Q: What is the target?

A: It is a TIGR02594 family protein from an uncultured Caudovirales phage, possibly just one domain of it.

Q: Here are the sequences.

Target: MKPQQTHLPNTPELMIQVALGEVGYVEGPKDNETKYGAFTKHNFQPWCGSFLMWCAKKAGVTIPNVVSVIDGMEAFKQLDRLREKPRVGDLAFFNFTKGPIPQHVGLVVEVNQAGVITCVEGNTSSKNQANGGQVEKKPRPTLFVLAYGRPKYTKPATEKVASDANN

Starting minibinder, 68 residues: SLEEQVRGFLEFLEREGFPEPAGLSREELADFLERIGAFVDEWEASREPAMRRFARVYRRFEREYLDR

Backbone model:
């Protein structure tokens, strides 16, 4: 039995810990069949958003419904919670072609340098395309990110002394 | 110069149909170019076509502007 989680609910640390624990999960046996889609009642369809809804539920994080990546990014915008610069715990909304319409969403688990983040993503397959989509941790150039949706996490007491300008 | 390298990279992105990096200052973009190499190696090996294409564009930029 693993030890109890040391992170509080509704924190980026717990959200990330939950997501990292899922790395290696592969859809199936049917295309796009996942426990994440079952949870959101949108199974058998692209599941990058359902994955994050599942993680948020487990971590006690309130986020807009991001099952539709397009509607999810718009919901963060209406809440005034889209940001231009990454922060650990953000939802990165990707477009890998030309245009303003998000195609994919992942959880930022590291800001490696200017222009590079590492995400945990559902429904991705950089390593094993024969088995369909999986949960992977991978680096992404930020030029593919349209915007960062920033959940309203509970701040630890020590971070309350810093600044609320970017929350 | 560093400014010339950044300008050349932005021209390469536009020419190759990639989005302009949002939220990066010119200084941040210079830092990106200076330290990106190990990540480009990983993207070059990726099974994702968009990542491989970006890696190839970066390698062409690198050859033209950085390795003279």
């Amino acid at each position: 039995m693993k030890p109890q989680q040391t992170h509080l609910p509704n924190t980026p640390e717990l959200m990330i810990q939950v997501a990292l624990g899922e790395v290696g999960y592969v859809e199936g046996p049917k295309d796009n069949e996942t426990k994440y889609g079952a949870f959101t009642k949108h199974n058998f369809q692209p599941w990058c958003g359902s994955f994050l809804m599942w993680c948020a539920k487990k971590a006690g994080v309130t986020i807009p419904n991001v099952v539709s990546v397009i509607d999810g990014m718009e919901a963060f915008k209406q809440l005034d919670r889209l940001r231009e610069k990454p922060r650990v715990g953000d939802l990165a909304f990707f477009n890998f072609t030309k245009g303003p319409i998000p195609q994919h969403v992942g959880l930022v688990v590291e800001v490696n340098q200017a222009g590079v983040i590492t995400c945990v993503e559902g429904n991705t397959s950089s390593k094993n395309q024969a088995n369909g989509g999986q949960v992977e941790k991978k680096p992404r150039p930020t030029l593919f990110v349209l915007a960062y949706g920033r959940p309203k996490y509970t701040k630890p007491a020590t971070e309350k002394v810093a600044s609320d300008a970017n929350n | 110069s560093l400014e010339e390298q950044v300008r050349g990279f932005l021209e390469f992105l536009e020419r190759e149909g990639f989005p302009e990096p949002a939220g990066l200052s010119r200084e941040e973009l210079a830092d990106f170019l200076e330290r990106i190499g190990a990540f480009v190696d990983e993207w070059e090996a990726s099974r994702e076509p968009a990542m491989r294409r970006f890696a190839r564009v970066y390698r062409r930029f690198e050859r033209e502007y950085l390795d003279r």

Where do they meet?

A: The target offers a hydrophobic patch around Pro141, Leu143, Phe144 and Phe96, beside strands carrying Val116 and Pro139. Charged residues and loops border it. The binder covers this site with three helices and their connecting loops. All structures here, and all gains, losses and neutral effects, are computed rather than measured.

Q: What happens in the first trial, L24M/E28N/F39I?

A: Predicted binding is much weaker than for the start. The binder's Leu24, in the first loop, lay against the target's Ala114 and Gly115. In binder helix 2, Glu28 formed a salt bridge with target Lys85, and Phe39 covered target Asn112, Val116 and Pro139. The variant cannot be placed reliably, so its contacts are unknown, though losing both a charge and a broad ring could be costly.

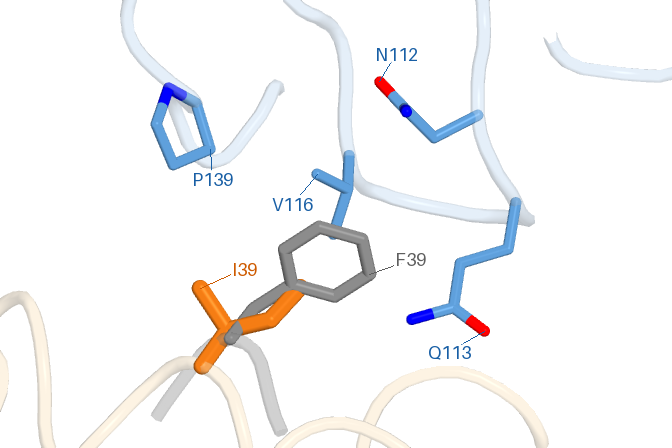
F39I near target Asn112, Gln113, Val116 and Pro139, with the old side chain gray, the new one orange and the target's residues blue. In every panel, a dashed line is a polar contact in that particular model; only those that persist from model to model count as bonds in the text.

Q: And F18L/A22K/E42Q?

A: This is a predicted gain. In the binder's first loop, Leu18 keeps the contact Phe18 had with target Phe144. Lys22 reaches target Leu146 and hydrogen bonds to its backbone, where alanine had no lasting contact. Gln42 in helix 2 rests on target Pro139 as glutamate did. The longer reach of lysine may help, but no edit is tested alone. All three carry forward in the running best.

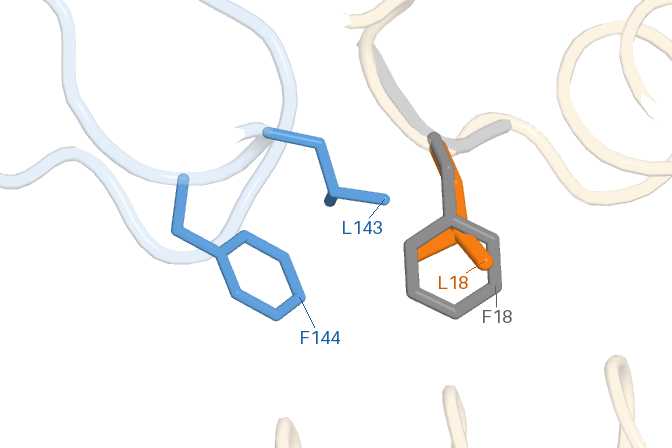
F18L beside target Leu143 and Phe144.

Q: What does L24H/E28M do to that design?

A: It is computed to be unfavorable. The binder's His24 leaves target Ala114 and only grazes Thr142, while uncharged Met28 cannot pair with target Lys85. The backbone hydrogen bond from binder Gly23 to Lys85 goes too, as does Lys22's bond. New contacts with target Thr97 and Gln129 apparently do not make up for this loosened edge.

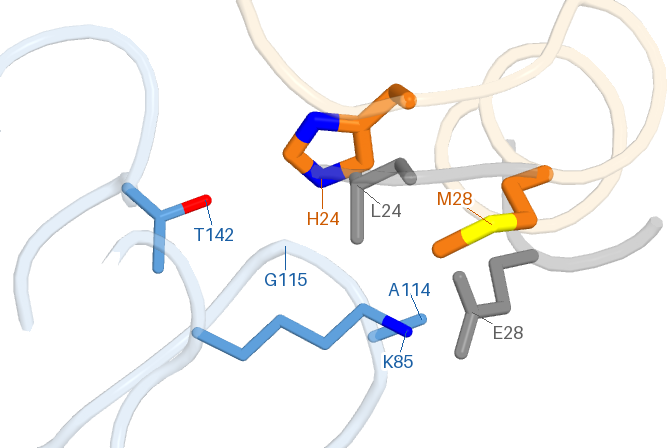
L24H/E28M with target Lys85, Ala114, Gly115 and Thr142.

Q: How does P19L/E28D fare?

A: The predicted loss is large. The binder's Pro19, in the first loop, nestled against target Leu143 and Phe144; leucine merely brushes Leu143, Lys98 and Gly99, and neighboring Leu18 loses Phe144. Proline's rigidity may have shaped this loop. Binder Asp28 keeps the charge and touches target Ala114, but seems too short for the Lys85 salt bridge. Gly23's bond is lost again.

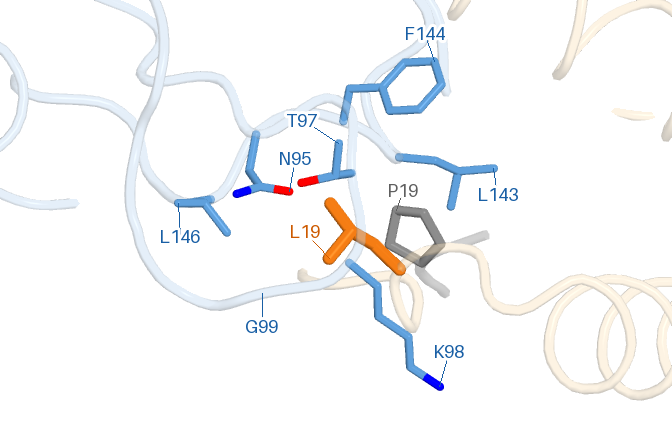
P19L among target Lys98, Gly99, Leu143 and Phe144.

Q: What about R35G/E48H?

A: Predicted binding is far weaker. The binder's Arg35 in helix 2 leaned on target Gln113, and Glu48 in the second loop bridged to target Lys138 and Arg140. Neither replacement holds a contact, and the binder shifts, losing the backbone hydrogen bond between its Arg47 and target Ser126. Histidine lacks the negative charge that suits the basic pair, and glycine may also destabilize the helix.

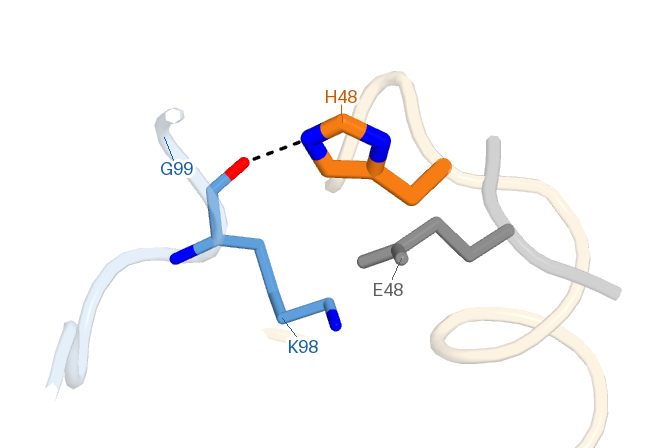
E48H near target Lys98 and Gly99, with the old binder laid onto the new pose.

Q: What comes of L13F/F39Y?

A: A large predicted loss. The binder's Leu13 in helix 1 touched target Leu143, and Phe39 sat over Val116 and Pro139. Both new rings lose touch with the target as the binder moves, and binder Leu18, Pro21 and Trp43 each give up a hydrophobic contact. The added bulk, or tyrosine's hydroxyl, may not fit.

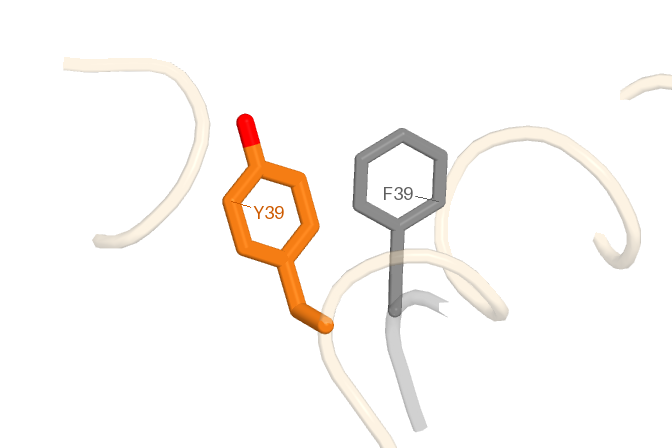
F39Y, with the old binder laid onto the new pose and no target residue close enough to draw.

Q: And F39Q/E48M?

A: The pair is computed to be strongly unfavorable. The binder's Gln39 only skims target Pro139, and Met48 trades the salt bridges for contact with target Phe96. In the shifted pose, binder Trp43 comes off Pro139 and Arg47 loses its backbone bond to Ser126. A polar group now faces a largely nonpolar spot and a nonpolar one replaces a charge, so both may be mismatched.

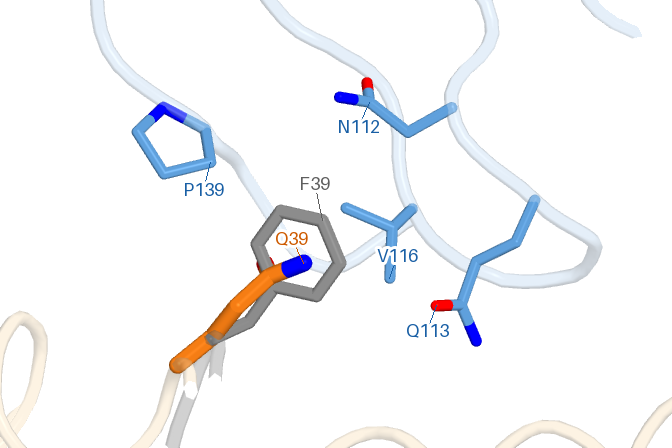
F39Q with target Asn112, Gln113, Val116 and Pro139.

Q: How about E28F/F39R/M51Q?

A: Predicted binding is much weaker, and no trustworthy pose emerges. Besides removing the partner of target Lys85 and the ring over Val116, this replaces the binder's Met51 in helix 3, which lay among target Phe96, Pro141 and Phe144. Arginine and glutamine seem poor matches for those oily surfaces, but their separate effects are unknown.

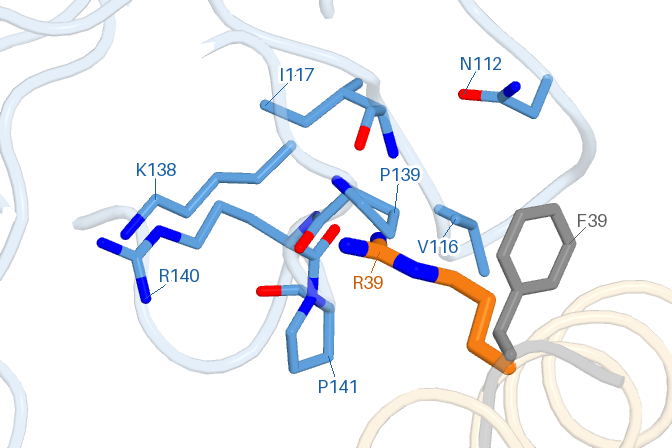
F39R laid onto the earlier design's pose, near target Val116, Lys138, Pro139 and Arg140.

Q: What does L18K/P21R/A50G give?

A: A predicted loss. The binder's Leu18 and Pro21 in the first loop met target Phe144 and Leu143, and Ala50 in helix 3 met Phe96. All three contacts vanish and the binder docks differently. Two charges and a missing methyl group probably leave too little to cover the hydrophobic patch.

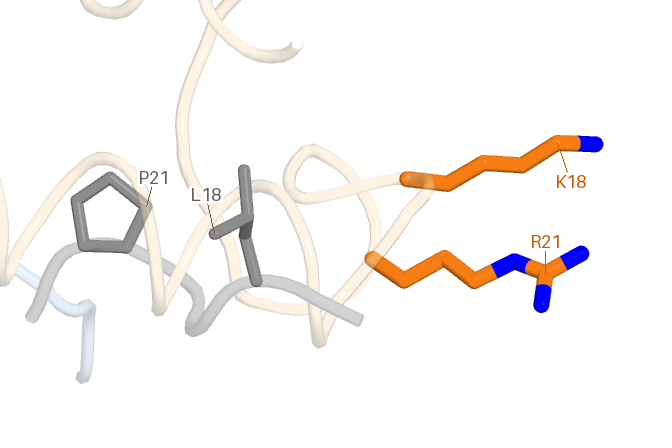
L18K/P21R, with the old binder laid onto the new pose and no target residue near enough to draw.

Q: And E28K/D31E/R35T, all in helix 2?

A: They are computed to be unfavorable. The binder's Glu31 settles on target Ala114, which aspartate only grazed, Thr35 keeps arginine's contact with target Gln113, and Ala50 picks up target Phe144. But binder Lys28 has the same charge as target Lys85, and both the salt bridge and Gly23's bond disappear. That reversal is the likeliest cause.

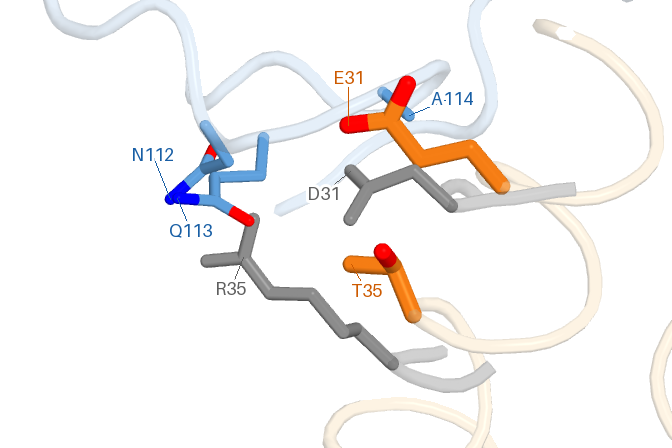
R35T and D31E beside target Asn112, Gln113 and Ala114.

Q: What is the result of G17A/P21L/F32Y?

A: A large predicted loss, with no dependable placement of the binder. Its Gly17 lightly touched target Lys98, Pro21 rested on Leu143, and Phe32 in helix 2 spanned Ala114, Gly115 and Val116. Replacing glycine and proline could reshape the first loop, and tyrosine's hydroxyl could crowd the interface, but there are no new contacts to judge by.

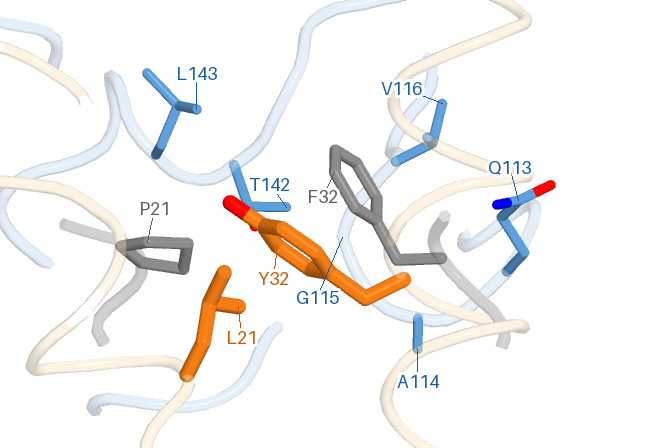
F32Y and P21L laid onto the earlier design's pose, near target Ala114, Gly115, Val116 and Leu143.

Q: How does Q42K/E48G turn out?

A: Predicted binding is far weaker. The binder's Lys42 loses glutamine's contact with target Pro139, and Gly48 has no side chain to offer Lys138 and Arg140. The binder slides, and Arg47's backbone bond to Ser126 breaks, as with the other replacements of Glu48. That pattern suggests the glutamate anchors the second loop, though it is never changed alone.

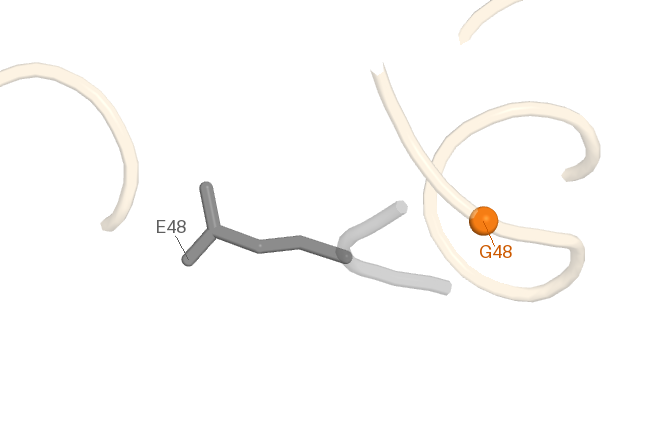
E48G, with the old binder laid onto the new pose and no target residue within drawing range.

Q: What about L18M/P21E/L24I?

A: This is a predicted loss. The binder's Met18 and Glu21 no longer meet target Phe144 and Leu143, and Ile24 moves from target Ala114 to Pro139 in a different docking arrangement. Glutamate, like arginine earlier, may suit the surface of Leu143 less well than a compact, nonpolar proline.

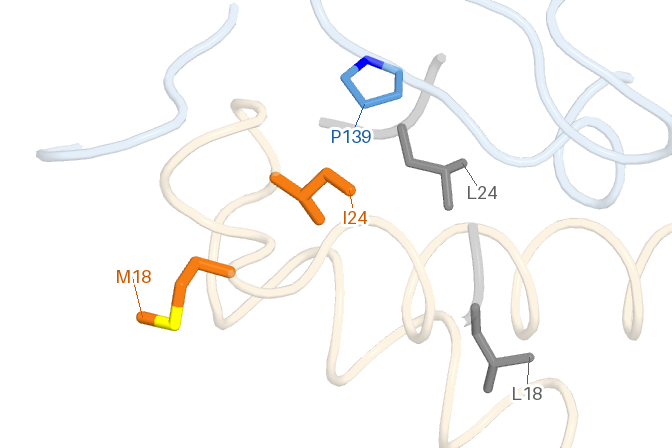
L24I and L18M with target Pro139, the old binder laid onto the new pose.

Q: And R35I/A50R?

A: It is computed to be highly unfavorable. The binder's Ile35 leaves target Gln113 and only brushes Gln129, Pro139 and Arg140, while Arg50 leaves Phe96 and just grazes Leu143. As the pose shifts, binder Phe32, Phe39 and Arg47 also lose contacts. A long, charged side chain may not fit where alanine tucked against an aromatic ring.

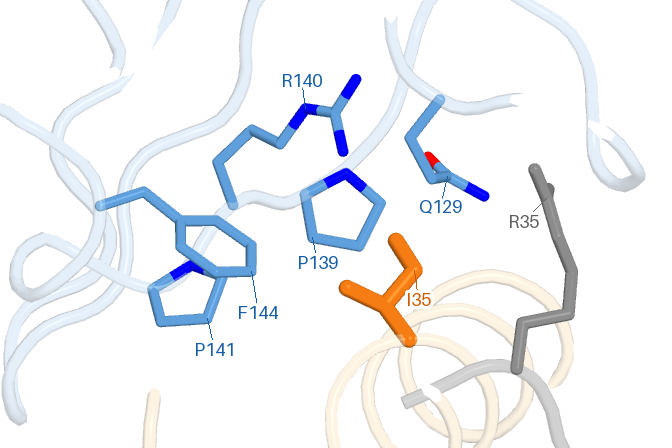
R35I near target Gln129, Pro139 and Arg140, with the old binder laid onto the new pose.

Q: What follows from G23Q/F54L?

A: Much weaker predicted binding, and an uncertain pose. The binder's Gly23 bonded to target Lys85 through its backbone, perhaps using a conformation that glycine adopts easily. Phe54 in helix 3 covered target Pro141, Leu143 and Phe144, an area leucine may be too small to span. Either change could be responsible.

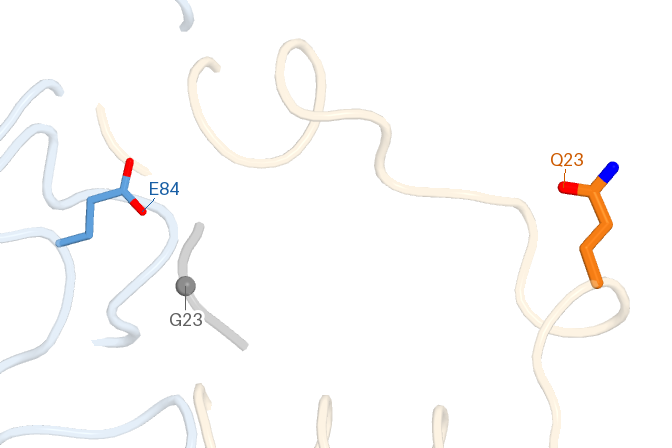
G23Q laid onto the earlier design's pose, near target Glu84.

Q: How does F32M/E64L do?

A: Predicted binding is stronger. The binder's Met32 stays on target Ala114 and Gly115 but gives up Val116. Binder Ala50 gains target Phe144, while Glu28 leaves Ala114. Position 64 in helix 3 has no lasting target contact before or after. The contacts do not clearly explain the gain; flexible methionine might ease the fit, or leucine might steady the helix. Both edits join the running best.

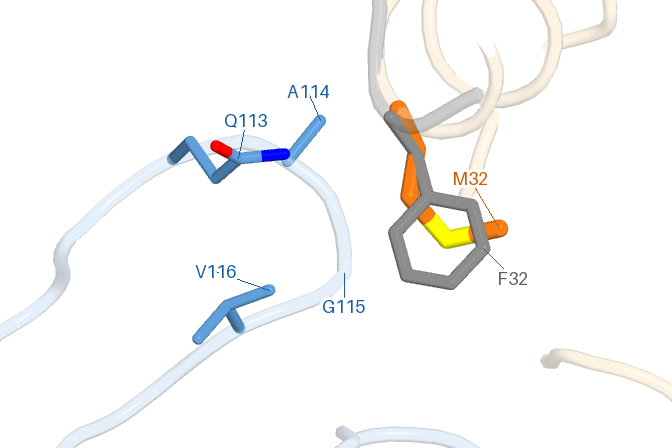
F32M against target Gln113, Ala114, Gly115 and Val116.

Q: And D31E/R47S?

A: Predicted binding is essentially unchanged. The binder's Glu31 loses aspartate's faint touch on target Ala114. In the second loop, Arg47 lay against target Ser126 and Lys127 and bonded to the Lys127 backbone. Ser47 still touches Lys127 and bonds instead to the backbone of Ser125 and Ser126, apparently an even exchange. Neither edit is kept.

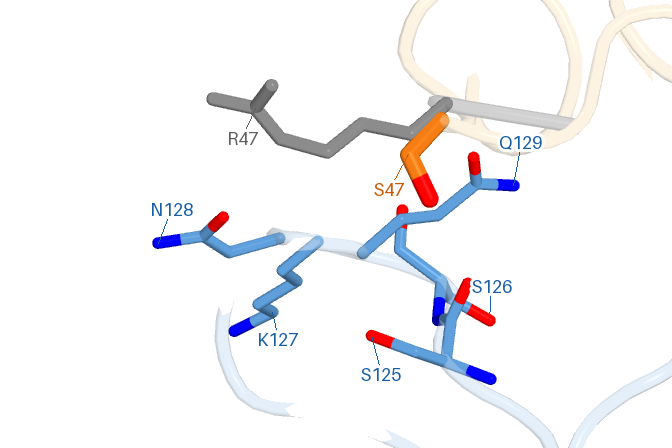
R47S beside target Ser125, Ser126 and Lys127.

Q: Which design is best overall?

A: The one carrying F18L/A22K/F32M/E42Q/E64L, with stronger predicted binding than the start and a confidently modelled interface.

Its sequence: SLEEQVRGFLEFLEREGLPEPKGLSREELADMLERIGAFVDQWEASREPAMRRFARVYRRFERLYLDR

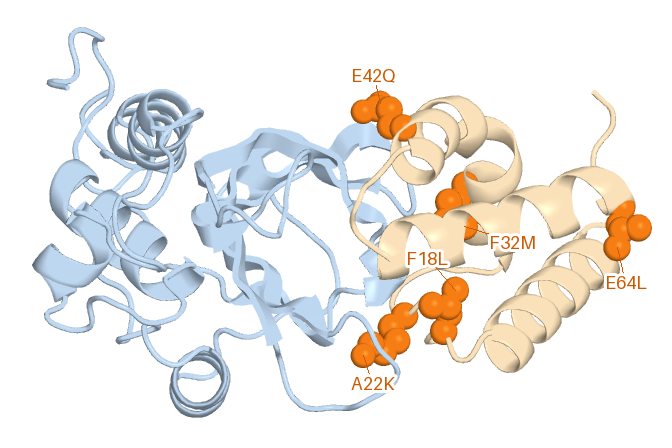
The final complex, with the target pale blue, the binder pale orange and side chains that differ from the start as orange spheres.

Q: What does this target want from a binder?

A: The predictions favor a hydrophobic center with acidic anchors at its edges. The binder's Leu13, Leu18, Pro19, Pro21, Ala50, Met51 and Phe54 cover the target patch of Phe96, Pro141, Leu143 and Phe144. Binder Phe39 and Trp43 lay their rings over target Val116 and Pro139, with Ile36 also on Val116, while Leu24 and Met32 meet Ala114.

At the edges, they favor binder Glu28 and the Gly23 backbone facing target Lys85, and Glu48 facing Lys138 and Arg140. Binder Glu14 also pairs with target Lys98 in the final model. Position 47 accepts arginine or serine, both bonding to target backbone. Lys22's bond does not persist in the final model, so it looks less central.

Since edits always come in groups, single positions are judged by inference. Still, the predictions favor avoiding replacement of Phe39, Glu28 or Glu48, charged side chains on the hydrophobic patch, and changes to the first loop's prolines and glycines.